The surface this nanobody covers is a patch of helix, loop and a little strand on a bacterial BRCT domain-containing protein, where nonpolar side chains mingle with charged ones.

Here is the target: MNPDNPFIGKSIAVTGKLDNYTRDGIKARLLELGAKPVSKVSGRTDYLILGTRPGNKLVKALALEITVLSEQEFERMNS

And here is the starting nanobody: QVQLQESGGGLVQAGGSLRLSCAASGNTSSLGYMGWYRQAPGKEREFVAAIVWDGETFYADSVKGRFTISRDNAKNTVYLQMNSLKPEDTAVYYCASTNRAYWGQGTQVTVSS

Here is the predicted structure of the unmutated complex.
Amino acid sequence: MNPDNPFIGKSIAVTGKLDNYTRDGIKARLLELGAKPVSKVSGRTDYLILGTRPGNKLVKALALEITVLSEQEFERMNS
Amino acid sequence: QVQLQESGGGLVQAGGSLRLSCAASGNTSSLGYMGWYRQAPGKEREFVAAIVWDGETFYADSVKGRFTISRDNAKNTVYLQMNSLKPEDTAVYYCASTNRAYWGQGTQVTVSS
């Protein structure tokens, strides 16, 4: 675990299909990073990871001005 | 790092149309979406429209059917076609993108009756 990564303690939601992760895989990766995977977007959500064909979670995140990351951006930030 | 530049705002009569542009520069290859927010005086900023990198589009209910977002990947530019404009659409329009909430400077749209 990288103790200086930006995701420690952060609540993170995922929407859409990711290229490099299954649903359980991204949840496991987030836990490995010290993050808190969440199933719903709320005002307490810190990041949304955006896959392809996203649903209404994207609209909610944008309305709440939650920081949205592409899968590539997510991977670059945790390296 | 990504820089966003809005353009295309102006004064228009109700019922009219405007097309806003947002050009992105810098490391744009990893952007997951580009989109538009707006803020009227004395009001909170609100989401308007977004286009994700796979081409899917999303709109606030207040603009559905009137506004169309599109993207020109060759120019790294996103457009907002605004038709059937109403005085309530008067606001500063901001382009936004993924990762650390990149924002442009804003472009003023004023719709007069």
């Amino acid at each position: 675990m990288n103790p200086d990564n930006p995701f420690i303690g952060k609540s993170i939601a995922v929407t859409g299909k990711l290229d490099n992760y299954t649903r359980d895989g991204i949840k496991a990766r987030l836990l490995e990073l010290g993050a808190k995977p969440v199933s719903k977007v709320s005002g307490r959500t810190d990041y949304l990871i955006l896959g392809t064909r996203p649903g209404n979670k994207l609209v909610k995140a944008l309305a709440l001005e939650i920081t949205v990351l592409s899968e590539q951006e997510f991977e670059r930030m945790n390296s | 790092q990504v820089q966003l530049q809005e353009s295309g705002g102006g004064l228009v009569q109700a019922g009219g149309s405007l097309r806003l542009s947002c050009a992105a520069s810098g490391n744009t290859s990893s952007l997951g979406y580009m989109g538009w927010y707006r803020q009227a005086p004395g009001k909170e900023r609100e989401f308007v429209a977004a286009i994700v990198w796979d081409g899917e589009t999303f709109y606030a209910d207040s603009v559905k059917g009137r506004f169309t977002i599109s993207r020109d990947n060759a120019k790294n530019t996103v457009y907002l076609q605004m038709n059937s404009l109403k005085p309530e659409d008067t606001a500063v329009y901001y382009c936004a993108s993924t990762n650390r909430a990149y924002w442009g400077q804003g472009t003023q749209v004023t719709v007069s009756s």

Nothing here is measured: structures and binding effects alike are computational predictions. Numbering runs sequentially along each chain, without an antibody scheme.

At the start, the binder's CDR2 loop sits near target Pro54, CDR1 and CDR3 meet around target Val68, and the framework faces target Leu62 and Glu65. We compare each candidate with the baseline, the best design so far, and carry forward only improvements.

We begin in CDR1, where Ser30Ala appears inconsequential for predicted binding. Alanine keeps the backbone hydrogen bond to target Ser70 but loses serine's bond to Arg76, which therefore seems dispensable. Ser30 stays.

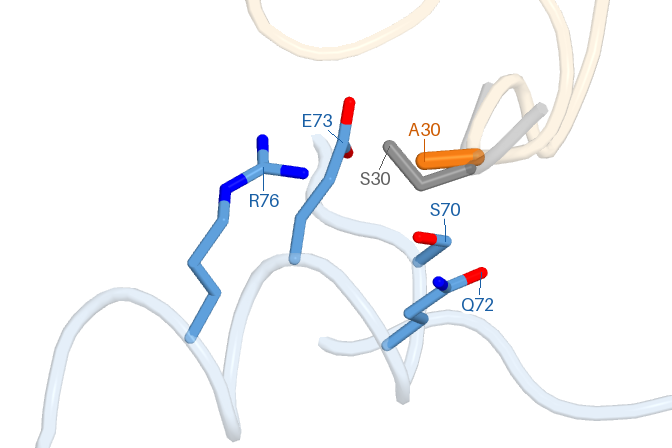
Ser30Ala beside target Ser70 and Arg76, with the old side chain gray, the new one orange and target residues blue. These views use one predicted model apiece and draw its polar contacts as dashes; the text goes by what most predictions agree on, which may be fewer bonds.

Relative to the baseline, Gly32Leu makes the modelled interaction stronger. Glycine, with no side chain, only grazes the target, whereas leucine reaches from CDR1 onto target Val68, Leu69 and Ser70. That largely nonpolar packing probably outweighs the accompanying loss of binder Ser30's hydrogen bonds. We keep Leu32.

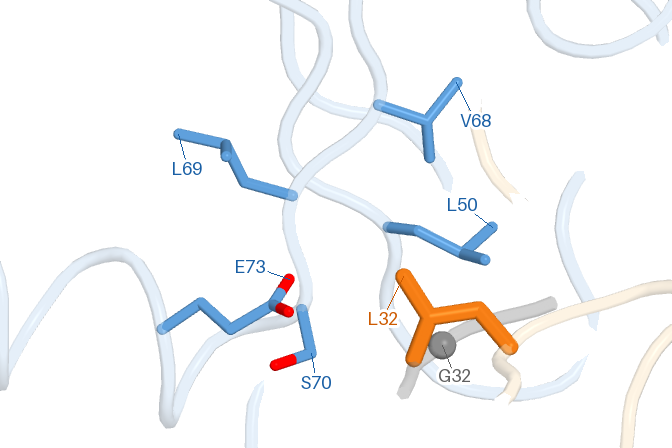
Gly32Leu with target Val68, Leu69 and Ser70.

For Val52Asn + Trp53Asn + Asn99Ser + Arg100Lys, the predicted effect is strongly unfavorable. In the baseline's CDR3, Asn99 hydrogen-bonds to the backbone of target Val68, and Arg100 forms a salt bridge with target Glu65. The candidate cannot be placed reliably, so we cannot tell which contacts survive.

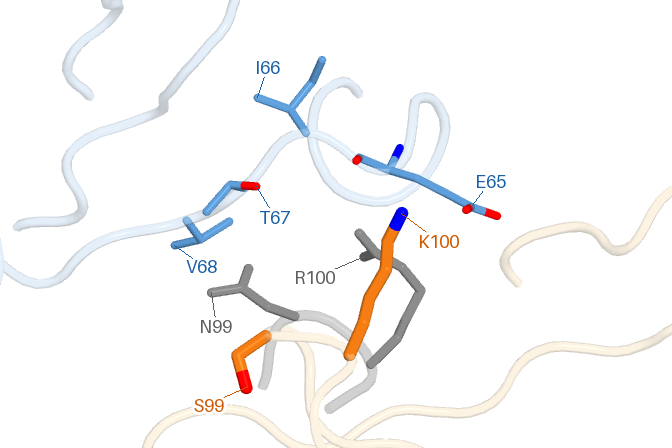
Arg100Lys and Asn99Ser, overlaid on the baseline's pose, near target Glu65 and Val68.

Val52Ile + Asn99Gly + Arg100Asn is computed to be worse than the baseline. In CDR2, isoleucine gains contact with target Leu50 and Pro54. But the shorter CDR3 residues give up the bonds to target Val68 and Glu65, plausibly the greater cost.

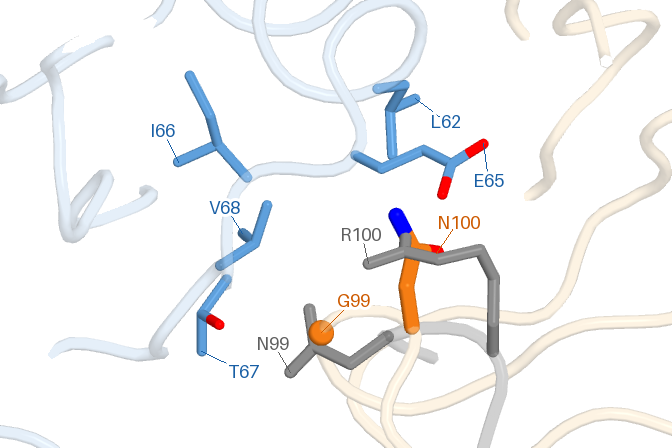
Asn99Gly and Arg100Asn facing target Glu65, Thr67 and Val68.

Benchmarked against the baseline, Leu32Lys + Tyr33His + Asn99Ala + Arg100Trp ranks far lower for predicted binding. Replacing leucine with a charge beside target Val68 and Leu69 could hurt, as could removing binder Asn99's amide. With no dependable model of this complex, both remain guesses.

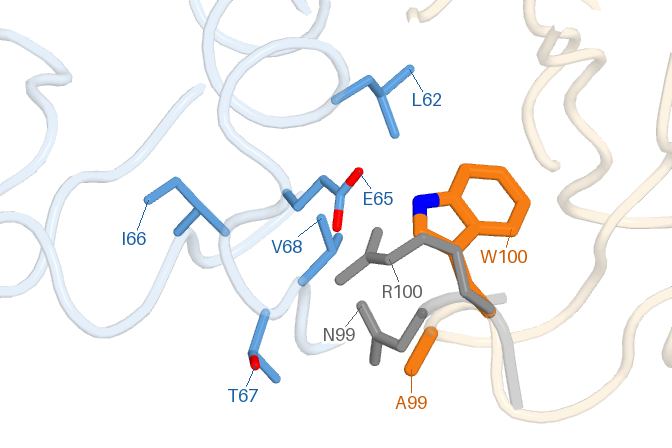
Asn99Ala and Arg100Trp, superimposed on the baseline's pose, near target Glu65 and Val68.

Now we alter the binder by Glu56Tyr, and its predicted grip tightens. The CDR2 glutamate forms a salt bridge with target Arg53, while tyrosine lies against both Arg53 and Pro54. The ring's broader contact seems worth more here than the charge pair. Tyr56 joins the baseline.

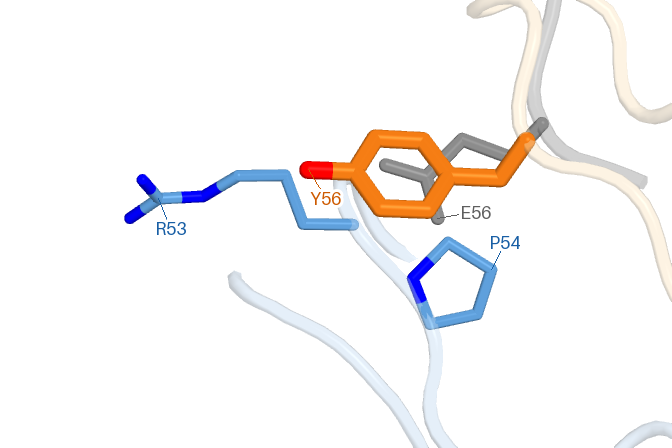
Glu56Tyr beside target Arg53 and Pro54.

Leu32Gly + Trp53Arg + Tyr56Glu appears detrimental to predicted binding. It undoes both accepted substitutions and their packing, which may be explanation enough. Binder position 53 also trades tryptophan's contact with target Leu50 for a faint brush with Asp19.

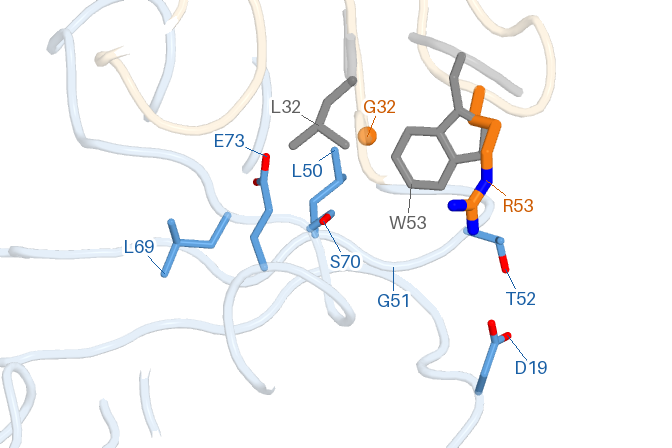
Leu32Gly and Trp53Arg with target Asp19, Leu50 and Ser70.

Compared with the baseline, Leu32Tyr + Asp54Thr + Phe58Val weakens the modelled interaction. Tyrosine keeps leucine's partners and adds hydrogen bonds to the target backbone. In CDR2, however, threonine loses aspartate's bond to the backbone of target Arg53, and valine falls short of target Pro54. This candidate cannot separate those effects.

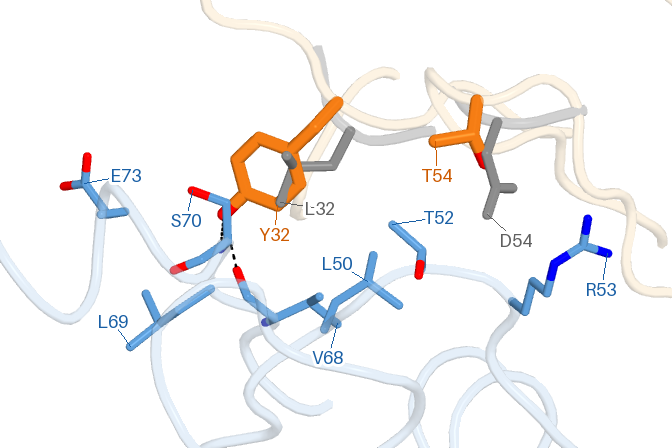
Leu32Tyr and Asp54Thr with target Arg53, Val68 and Ser70.

The computed effect of Thr98Gly is unfavorable. Neither residue at this CDR3 position holds a lasting contact with the target, so the contacts offer no explanation.

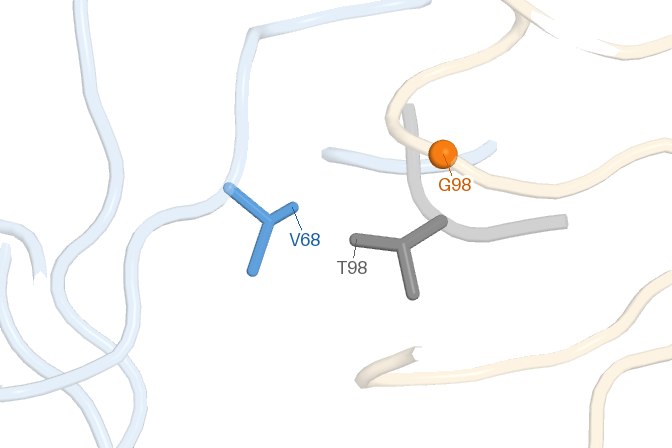
Thr98Gly near target Val68.

Phe58Val alone comes out about equivalent to the baseline in predicted binding. Valine keeps target Leu58 and Val59 but lets go of Pro54, whose backbone gains a hydrogen bond from binder Tyr56. Phe58 stays, though its ring seems optional, which points suspicion at Leu32Tyr or Asp54Thr in the earlier trio.

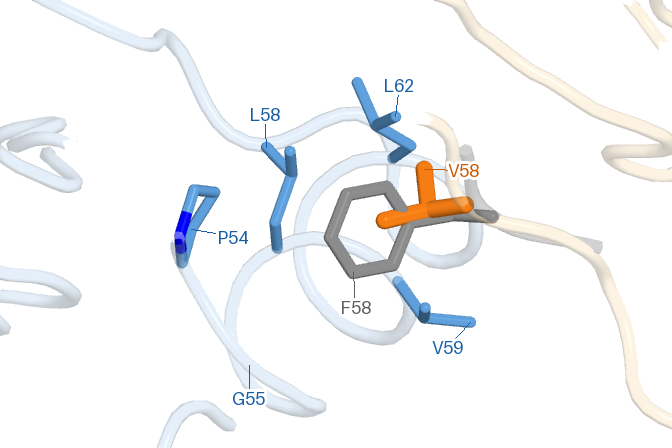
Phe58Val with target Pro54, Leu58 and Val59.

Set against the baseline, Leu32Gly + Val52Ile + Tyr56Asp + Asn99Gly ranks far lower for predicted binding. Although isoleucine meets target Pro54, binder positions 32, 56 and 99 all lose their packing, and Arg100 loses its salt bridge. Weakening all three loops together may explain the size of the drop.

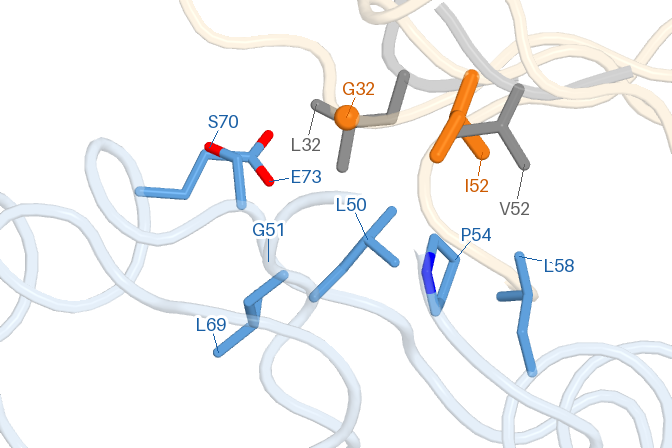
Leu32Gly and Val52Ile with target Leu50, Pro54 and Ser70.

Change the binder by Val52Ile alone, and its modelled grip loosens. The longer side chain settles against target Pro54, which valine only skims, while binder Tyr56 loses its contact there. The two may compete for that proline, though this need not be the cause.

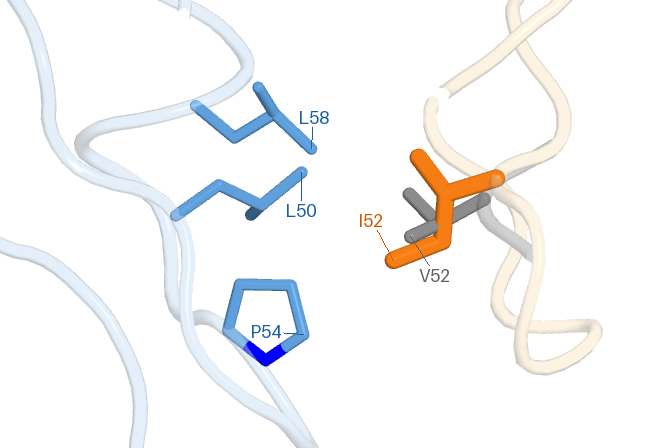
Val52Ile among target Leu50, Pro54 and Leu58.

Tyr56Phe + Phe58Tyr + Asn99Arg looks severely detrimental to predicted binding. Neither ring now rests on target Pro54, though binder Tyr58 hydrogen-bonds to its backbone. Arginine abandons the bond to target Val68 for a salt bridge with Glu73, which brings it near target Arg76, where repulsion may add to the damage.

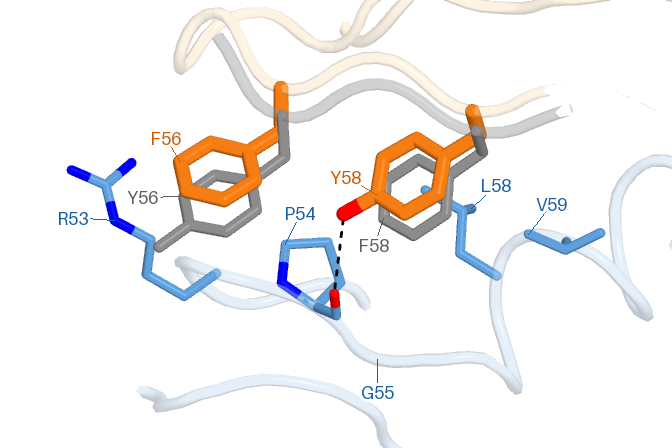
Phe58Tyr and Tyr56Phe around target Arg53, Pro54 and Val59.

Relative to the baseline, Arg100Thr makes the computed interaction weaker. Arginine lies along target Glu65, pairs with its charge and hydrogen-bonds to its backbone. Threonine hardly reaches it, suggesting that this position needs a larger side chain.

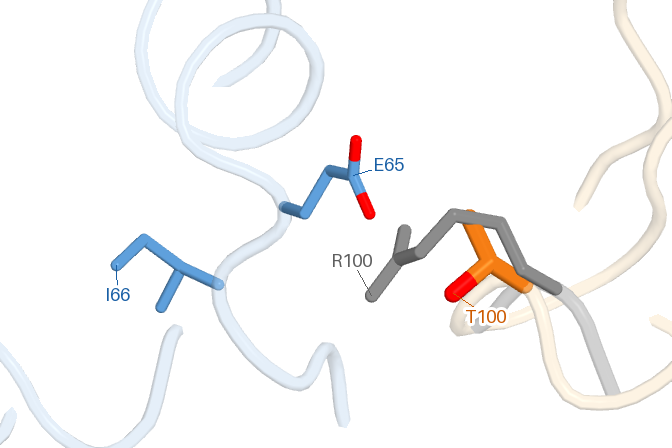
Arg100Thr beside target Glu65 and Ile66.

For Tyr33Trp + Thr98Gly + Arg100Phe, the prediction is favorable. In CDR1, tryptophan keeps target Leu62 but gives up Val68. Phenylalanine covers target Glu65 without a salt bridge, and binder Phe47 gains target Val59. Broad aromatic surfaces may suit this region, but no single substitution can take the credit. All three enter the baseline, including Gly98, which still makes no steady contact and is unfavorable alone.

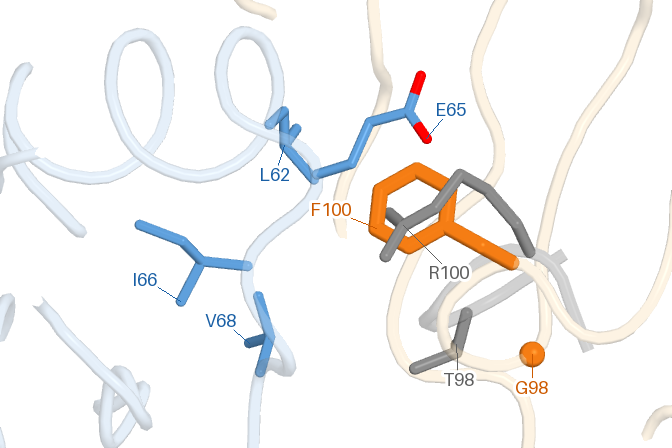
Arg100Phe and Thr98Gly with target Leu62, Glu65 and Val68.

Val52Ile, against this new baseline, is computed to be about equivalent. Isoleucine meets target Leu50 and Pro54, while binder Tyr56 again loses that proline and binder Asp54 loses its hydrogen bond. The added contact with target Leu50 may offset the losses this time. Val52 stays.

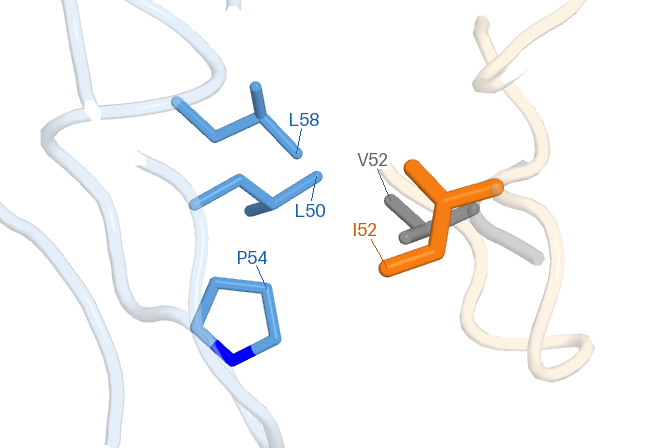
Val52Ile facing target Leu50, Pro54 and Leu58.

Benchmarked against the baseline, Met34Thr + Val52Ile + Trp53Arg + Tyr56Gln ranks higher for predicted binding. Isoleucine rests on target Pro54, which glutamine scarcely touches. The binder's new Arg53 gives up tryptophan's contact with target Leu50, its Asp54 loses a hydrogen bond, and its CDR1 position 34 has no lasting contact before or after. These changes, mostly losses, do not explain the gain. We carry all four substitutions forward.

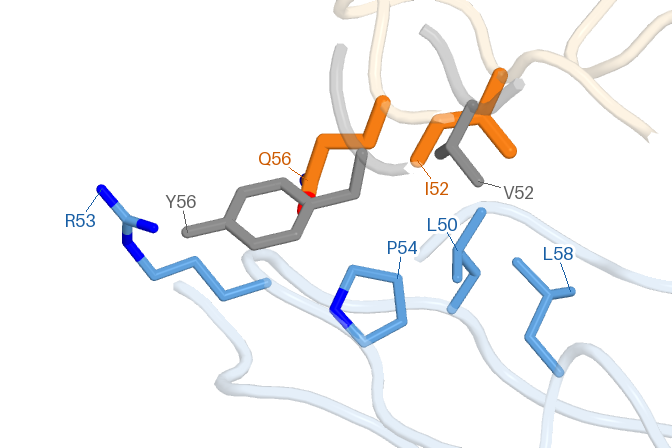
Val52Ile and Tyr56Gln with target Leu50, Arg53 and Pro54.

We alter the binder by Leu32Asp + Ile52Leu + Phe58Tyr + Asn99His, and its predicted grip loosens sharply. Aspartate replaces leucine's packing with a negative charge near target Glu73, a likely repulsion. Binder positions 52 and 58 both lose target Pro54. Histidine keeps the bond to target Val68 and adds one to Glu73, apparently too little to compensate.

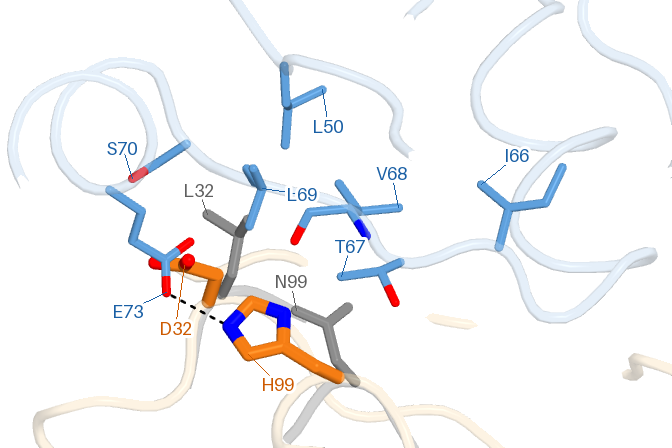
Asn99His and Leu32Asp with target Val68, Leu69 and Glu73.

Trp33Ile appears detrimental to modelled binding. Isoleucine retains target Leu62 and even adds Val68, so the contacts alone do not account for it. Perhaps the broad ring covers that leucine better. Trp33 stays.

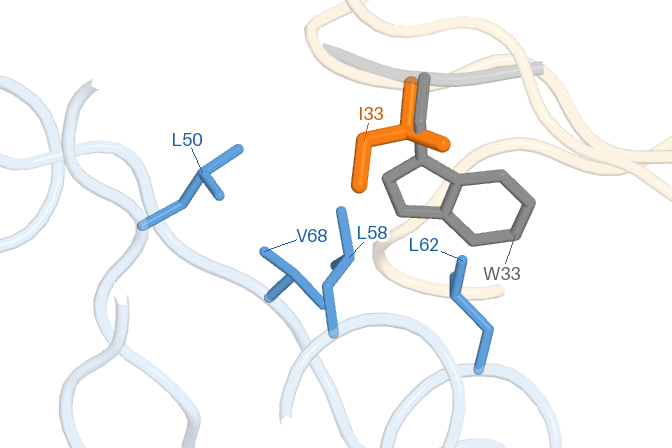
Trp33Ile beside target Leu62 and Val68.

That leaves our best design, Gly32Leu + Tyr33Trp + Met34Thr + Val52Ile + Trp53Arg + Glu56Gln + Thr98Gly + Arg100Phe. It is predicted to bind far better than the start, with a confidently modelled interface.

Here is its sequence: QVQLQESGGGLVQAGGSLRLSCAASGNTSSLLWTGWYRQAPGKEREFVAAIIRDGQTFYADSVKGRFTISRDNAKNTVYLQMNSLKPEDTAVYYCASGNFAYWGQGTQVTVSS

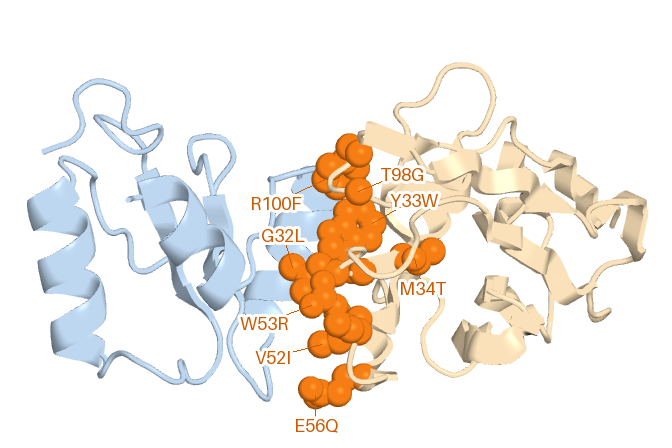
The whole final complex, target pale blue and binder pale orange, with side chains that differ from the start as orange spheres.

So what does this target want from a binder? The predictions most clearly favor leucine at binder position 32, covering target Leu50, Val68, Leu69 and Ser70. They also seem to favor Asn99, bonded to the backbone of target Val68: every candidate replacing it fares worse, though none replaces it alone. They prefer tryptophan to isoleucine at 33, over target Leu62, and a large side chain at 100, arginine or phenylalanine, along target Glu65.

Around target Pro54, Leu58 and Val59, the favored designs offer nonpolar side chains at binder positions 52 and 58, with the best choices at 52 and 56 apparently depending on the surrounding residues. In the framework, Tyr37 and Phe47 hold target Leu62 and Arg45 pairs with target Glu65, though no substitution tests them.

The predictions argue against glycine or a charge at binder position 32, a short polar residue at 100, and stripping contacts from several loops at once. They also caution against dismissing a substitution from one setting, since one that hurts alone can belong to a combination predicted to bind better.